# Substitutions in a minibinder against ATP synthase subunit epsilon

How do you grip a surface of β-strands and loops where greasy side chains sit beside hydroxyls and carboxylates? A binder has to cover the nonpolar parts without stranding the polar groups it buries. That was the problem for this 82-residue minibinder against F0F1 ATP synthase subunit epsilon from the Parcubacteria group.

Target sequence: MNLLQLTVSRVDAPVFDGEVVSVHVPGVAGDMEIMANHEALISPLKAGVIRVDLENGETNRYDIESGTLEISNNHATILI

Starting binder: SELEAREEAIREKYGEIFAHDLAEKMQEVILRGMRRSGVKRREDFSFSDLSPEDKEEVPRFARRKKREVERRAEEEIEELRQ

The two are predicted to dock like this:
């Protein structure tokens, strides 16, 4: 199973950093599921919930009002 | 209530402005980092590859922009309440 490297930061504090199975985000153009080796993109995010699925089966959830997602080279960065 | 719905719409509007401006700034910083590093393909360069100084430019922009949009949202909400 390939894991995605994910960093989630608020403008003033780190929130999450680690390997994940998937992350689900509320893109302004629609909900998106991001997994390992996703094609490169930058996408604005709207209000909603970020869901992070971990390899151990645990799930982390973060409520957001807005943000942006950047993906490339199997590393996703979410700024909220 | 109808007033609460209008206030929420204003906050959503400025949230979207923030999100789009931040995405635009992220792209700007990444493209500049690619030029400085000699990386030619977008797929070979991510935000995490930026120098610490360049990487910090985006959160710094985000802090400034968030304060700006929050202030503008508050002003619009105050106008609505009059």
């Amino acid at each position: 199973m390939n894991l995605l490297q994910l960093t989630v930061s608020r403008v003033d504090a780190p929130v999450f950093d680690g390997e994940v199975v998937s992350v689900h985000v509320p893109g302004v153009a629609g909900d998106m599921e991001i997994m390992a080796n996703h094609e490169a993109l930058i996408s604005p995010l709207k209000a909603g919930v970020i869901r992070v699925d971990l390899e151990n089966g645990e799930t982390n959830r973060y409520d957001i009002e807005s943000g942006t997602l950047e993906i490339s080279n199997n590393h996703a960065t979410i700024l909220i | 209530s109808e007033l609460e719905a209008r206030e929420e719409a204003i906050r959503e509007k400025y949230g979207e402005i923030f999100a789009h401006d931040l995405a635009e700034k992220m792209q700007e910083v990444i493209l500049r980092g690619m030029r400085r590093s000699g990386v030619k393909r977008r797929e070979d360069f991510s935000f995490s590859d930026l120098s610490p100084e360049d990487k910090e430019e985006v959160p710094r922009f985000a802090r400034r922009k968030k304060r700006e949009v929050e202030r503008r949202a508050e002003e619009e909400i105050e106008e609505l309440r009059q």

All structures and outcomes here came from computation, and none was measured in the lab.

Initially, binder helix 1 lay across target I42, P44, T68, E70 and L79. The following loop met target A40, E70, S72, H75 and T77, while helix 2 reached target V11 and L79. Each design was built on the best so far, the incumbent, and compared with it. Substitutions always refer to the binder.

## F45L/S48R

The F45L/S48R variant was predicted to bind far less strongly than the starting design. In the loop, F45 had made a backbone hydrogen bond to target S72, and S48 had packed against and hydrogen-bonded to target H75. The variant had no reliable pose, so neither substitution could be singled out.

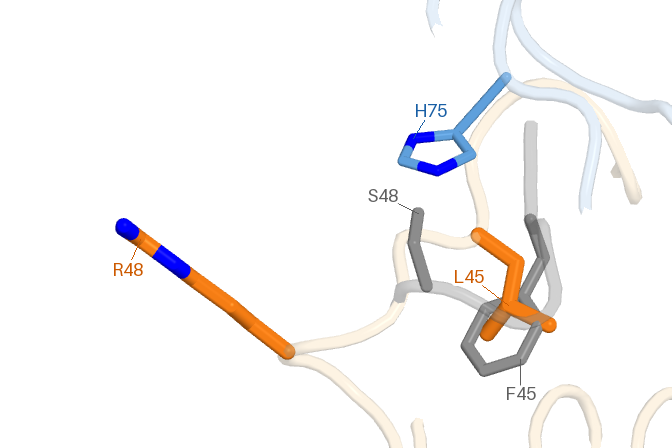
F45L/S48R superimposed on the earlier pose near target H75, with old side chains gray, new ones orange and target residues blue. Only one of the repeated predictions is pictured each time, with dashes for its possible hydrogen bonds; a bond that most other predictions lack is treated as absent in the text.

## I30D/E43S

With I30D/E43S, predicted affinity fell sharply. I30 in helix 1 had grazed target E70, and loop residue E43 had bonded to target S72 through its backbone. The binder shifted pose, and neither new residue held a steady contact. An aspartate near E70 may have been repelled, though that was not tested alone.

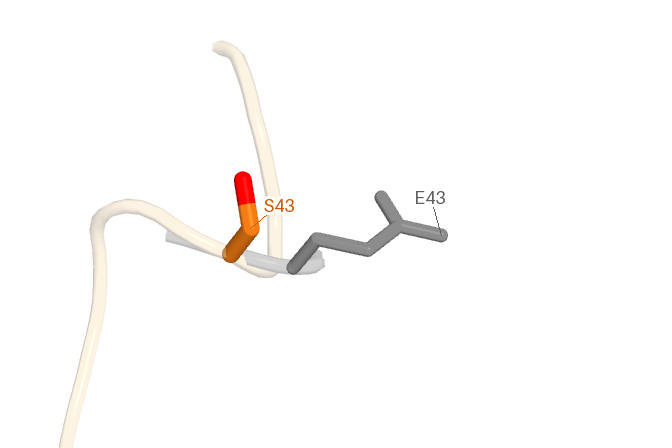
E43S with the old binder superimposed on the new pose, and no target residue near enough to draw.

## A19F/R42F

A19F/R42F greatly weakened modelled binding. A19 in helix 1 had packed against target P44. Loop residue R42 had touched target A40, formed a salt bridge with E70 and hydrogen-bonded to S72. Phenylalanine cannot replace arginine's polar side-chain bonds and might also be too bulky at 19, but no dependable pose emerged to distinguish these explanations.

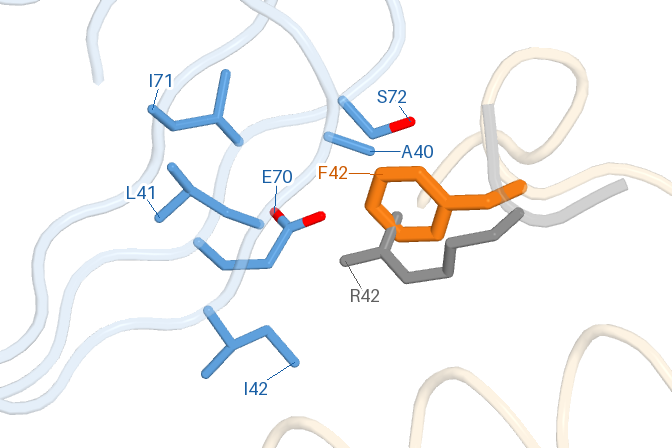
R42F superimposed on the earlier pose, with target A40, I42, E70 and S72 among the residues shown.

## G15N/E43K

The calculation for G15N/E43K suggested better binding, and it became the incumbent. N15 in helix 1 only brushed target E65 and S66, much as glycine had brushed S66. K43 kept the backbone bond to target S72 and added a main-chain hydrogen bond with N73. The loop may have settled better against the target, although the pair shared the credit.

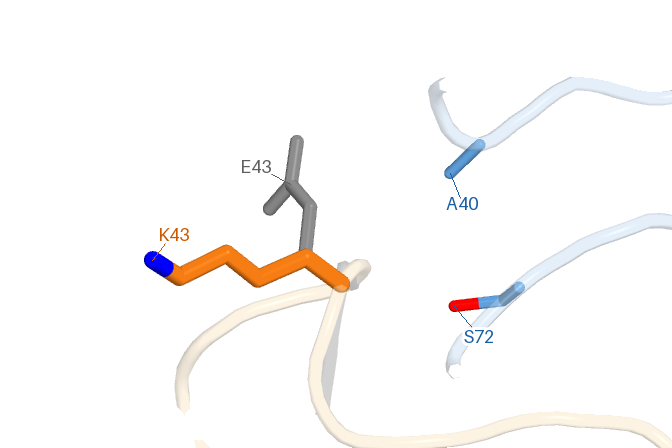
E43K beside target A40 and S72.

## F18R/F47W

F18R/F47W was predicted to bind much less strongly than the incumbent. R18 in helix 1 gained a hydrogen bond to target S66, which F18 had only grazed. However, W47 lost the phenylalanine's backbone bond to target E70 and its packing on T77. Binder R42 and K43 also lost their backbone bonds to the target, suggesting that the larger ring had displaced the loop.

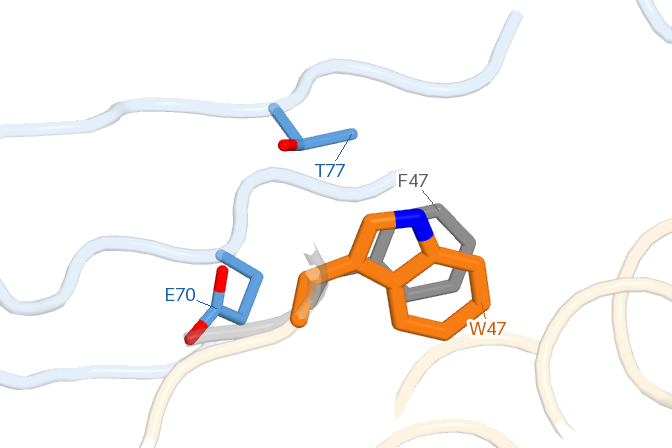
F47W beside target E70 and T77.

## F47S/A62I

When F47S/A62I went in, computed affinity dropped steeply, and no trustworthy pose remained. Serine removed the ring that had rested on target T77, while isoleucine added bulk in helix 2, where alanine had lightly touched target V11. Either could have been responsible.

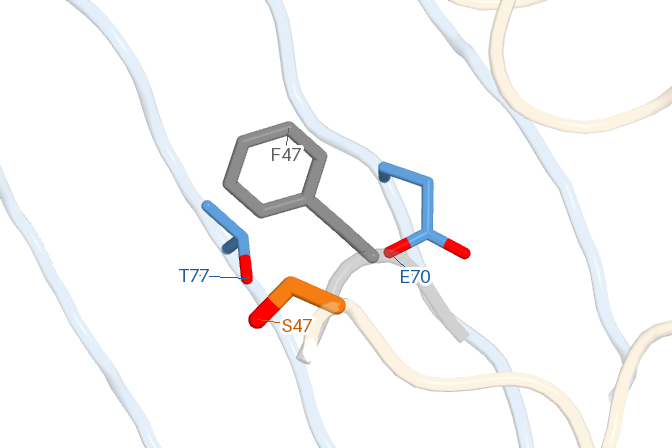
F47S superimposed on the earlier pose near target E70 and T77.

## S48H

S48H left predicted binding essentially as it was, and was not kept. Histidine still packed against target H75 but lacked the serine's hydrogen bond. That bond was apparently dispensable, or the larger side chain made up for it.

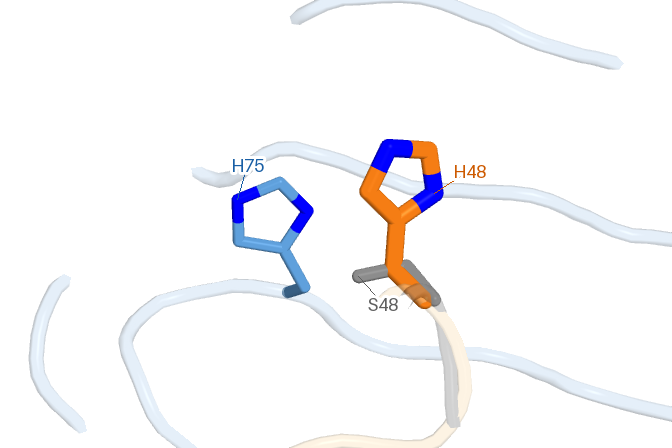
S48H beside target H75.

## A23G/R63K

Modelling A23G/R63K suggested poorer binding. A23 in helix 1 had packed against target P44 and T68, with a backbone bond to T68, whereas glycine only skimmed target I42 and T68. In helix 2, K63 touched target V11 as arginine had. Losing a methyl group and some helix stability seemed the likelier cause, despite added packing by binder N15, M26 and I30.

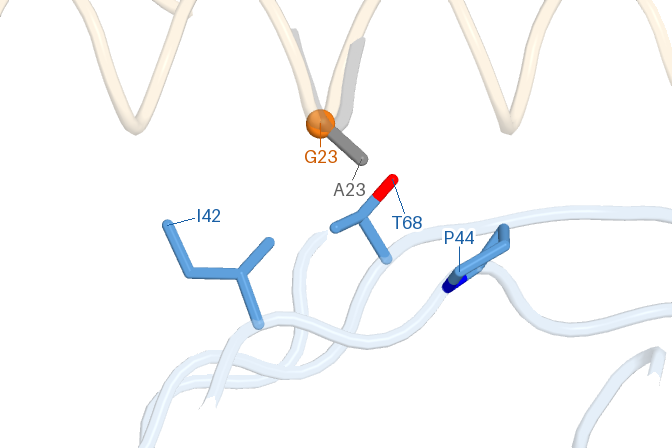
A23G near target I42, P44 and T68.

## D44M/S46L

The D44M/S46L variant was expected to bind far less strongly than the incumbent. D44 had been at the fringe of target S72 and N73, and S46 had packed against S72. Two larger, nonpolar side chains may have suited this polar loop poorly, but the variant's placement was too uncertain to tell.

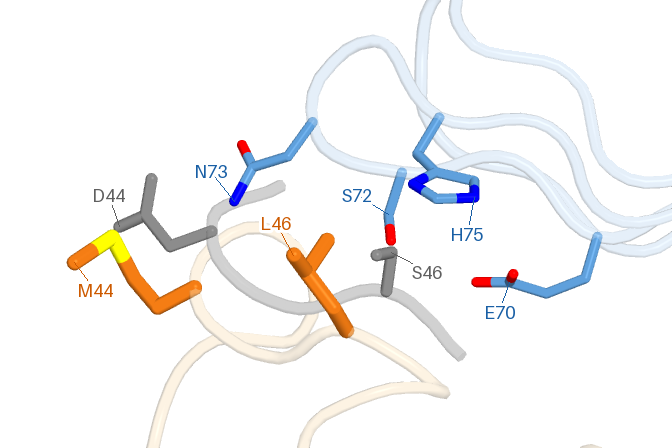
D44M/S46L near target E70, S72, N73 and H75.

## F18W/D21A

With F18W/D21A, predicted affinity rose, giving a new incumbent. Where F18 had grazed target S66, W18 packed against target V11, S66 and I80, plausibly because the broader indole could reach those nonpolar side chains. Position 21 had no steady contact before or after, though alanine may have stabilized helix 1.

Nearby, binder N15 gained a backbone bond to target S66. Binder M26 and I30 gained packing on target T68 and E70 respectively, while binder A23 eased away from target P44.

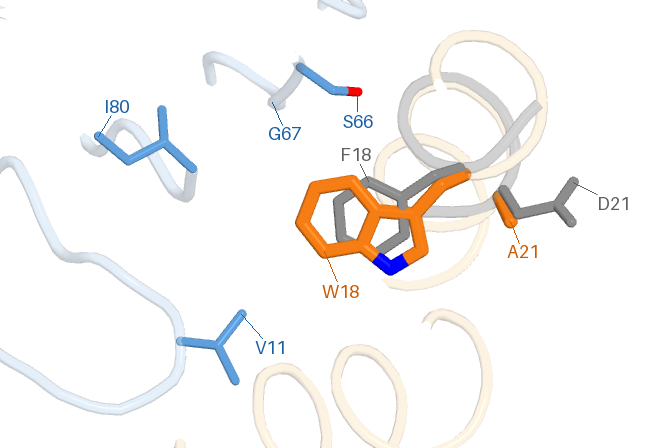
F18W/D21A with target V11, S66, G67 and I80.

## H20I

H20I made little difference to modelled binding, so the incumbent stayed. In helix 1, histidine had packed against target V28 and P44, and isoleucine kept only P44. A more hydrophobic side chain brought no evident benefit here.

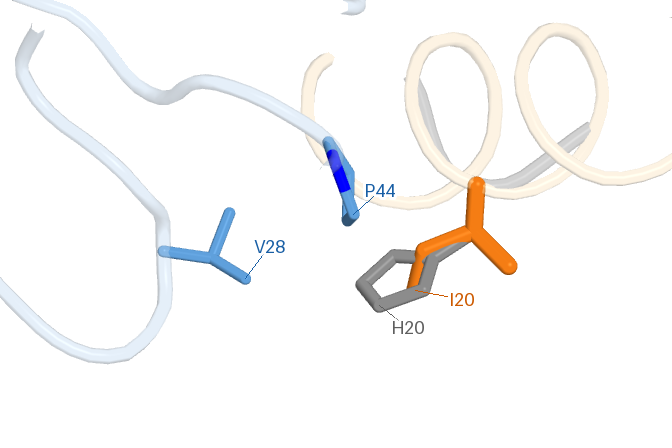
H20I near target V28 and P44.

## H20F/S46L

The prediction for H20F/S46L pointed to much poorer binding. F20 preserved the contacts with target V28 and P44, but L46 packed on target N73 instead of S72. Binder R42 lost its backbone bond to S72, and binder M26 and Q27 lost packing on target E70 and I42 respectively. As the second steep drop involving S46L, this suggested that leucine disturbed the loop.

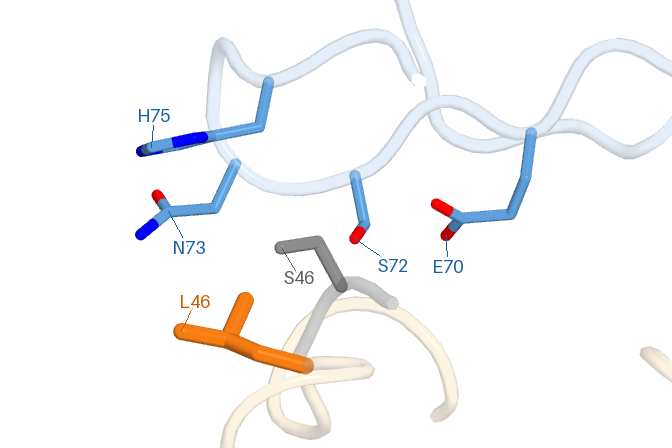
S46L near target E70, S72, N73 and H75.

## A23F/S48M

A23F/S48M was predicted to bind far more weakly than the incumbent. F23 packed against target I42, S43 and P44 and made a backbone bond to T68, where alanine now had only light contacts. M48 kept the packing on target H75 without the hydrogen bond.

Meanwhile, binder A19 and H20 lost their packing on target P44, and binder N15 lost its bond to target S66. The ring may have propped up helix 1, gaining local contacts at its neighbours' expense.

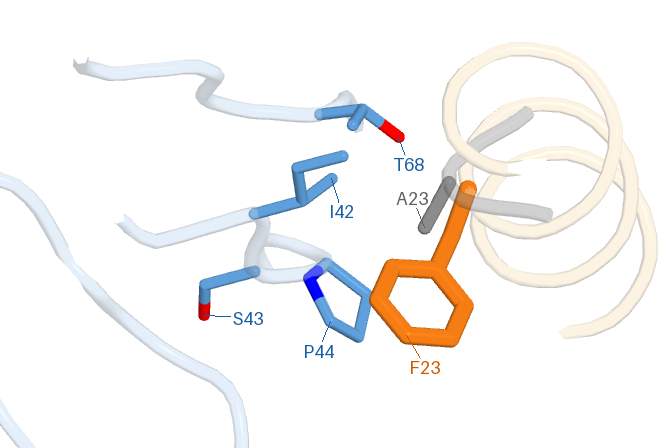
A23F near target I42, S43, P44 and T68.

## P59Y

Putting in P59Y raised predicted affinity, and this design became the incumbent. Proline in helix 2 had scarcely reached target V11, whereas tyrosine packed against both V11 and L79. Binder F47 gained packing on target E70, and binder R42 lost it on target A40. The gain belonged to this single substitution, probably through covering a hydrophobic patch and perhaps through removing a proline from a helix.

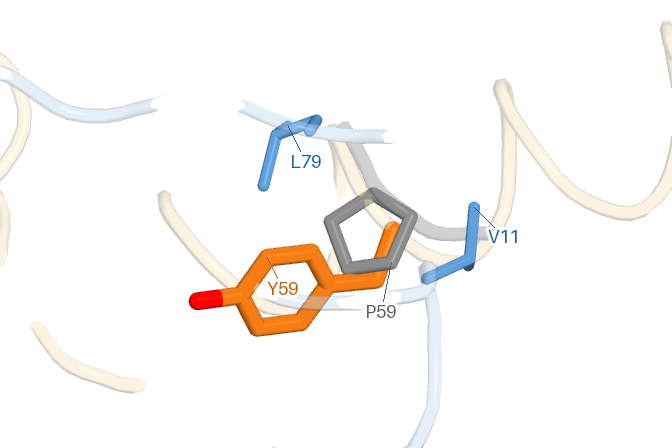
P59Y beside target V11 and L79.

## H20W/S48R

H20W/S48R left computed binding about level and was not carried forward. W20 packed on target P44 as histidine had. R48 retained both interactions with target H75 and added a hydrogen bond to target Q5, to no clear advantage. Its tolerance here cast suspicion on F45L in the first design, although the backgrounds differed.

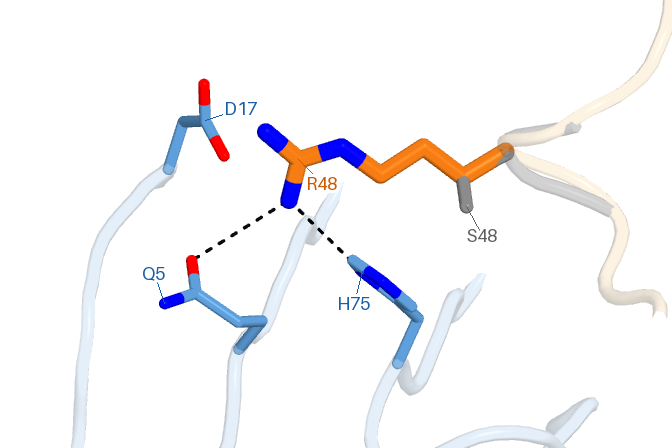
S48R with target Q5, D17 and H75.

## A19S/H20F

Modelling A19S/H20F suggested roughly unchanged binding, and the incumbent stood. S19 kept alanine's contacts with target P44 and T68 and added hydrogen bonds to the backbone of target L45 and G67. F20 reached target V28 as well as P44, but binder N15 lost its bond to target S66. That loss, or the cost of stripping water from a hydroxyl, may have offset the gains.

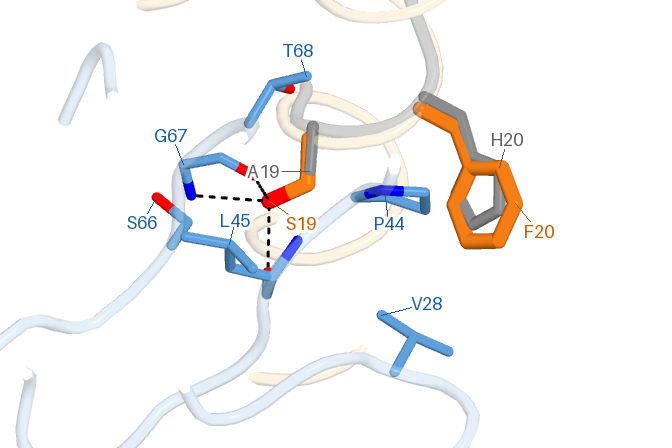
A19S/H20F near target V28, P44, L45, S66, G67 and T68.

## What the predictions favored

The best design carried G15N/F18W/D21A/E43K/P59Y. It had a confidently modelled interface and was predicted to bind far better than the start.

Final binder: SELEAREEAIREKYNEIWAHALAEKMQEVILRGMRRSGVKRRKDFSFSDLSPEDKEEVYRFARRKKREVERRAEEEIEELRQ

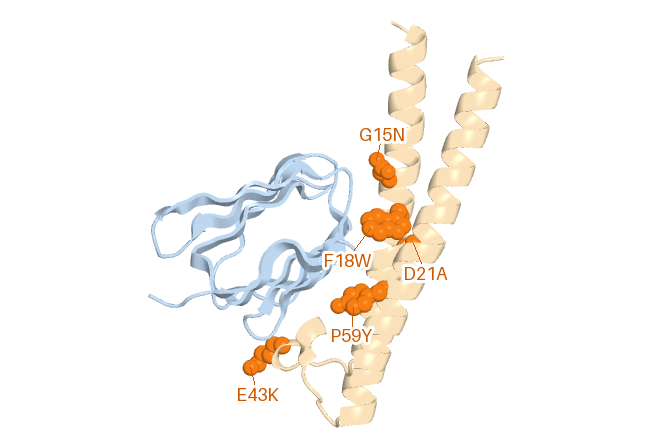
The final complex, with the target pale blue, the binder pale orange and the substituted side chains as orange spheres.

The predictions favored large aromatics facing the target's V11, L79 and I80 patch: tyrosine at binder 59 and, with less direct evidence, tryptophan at 18. Along helix 1, they favored small residues at 19 and 23 near target P44 and T68, with binder L22 and M26 covering target T68 and L79. Binder positions 20 and 48 accepted varied side chains without improvement.

In the binder loop, the favored arrangement kept R42 paired with target E70, F47 on target T77, a small serine at 46, and backbone hydrogen bonds to target E70, S72 and N73, the last appearing in the design that introduced K43. The predictions argued against glycine or phenylalanine at binder 23, aspartate at 30, leucine at 46 and replacing R42, F45 or F47, though each warning came from paired substitutions. Extra contacts did not help in designs where the loop or helix 1 lost much of its existing hold.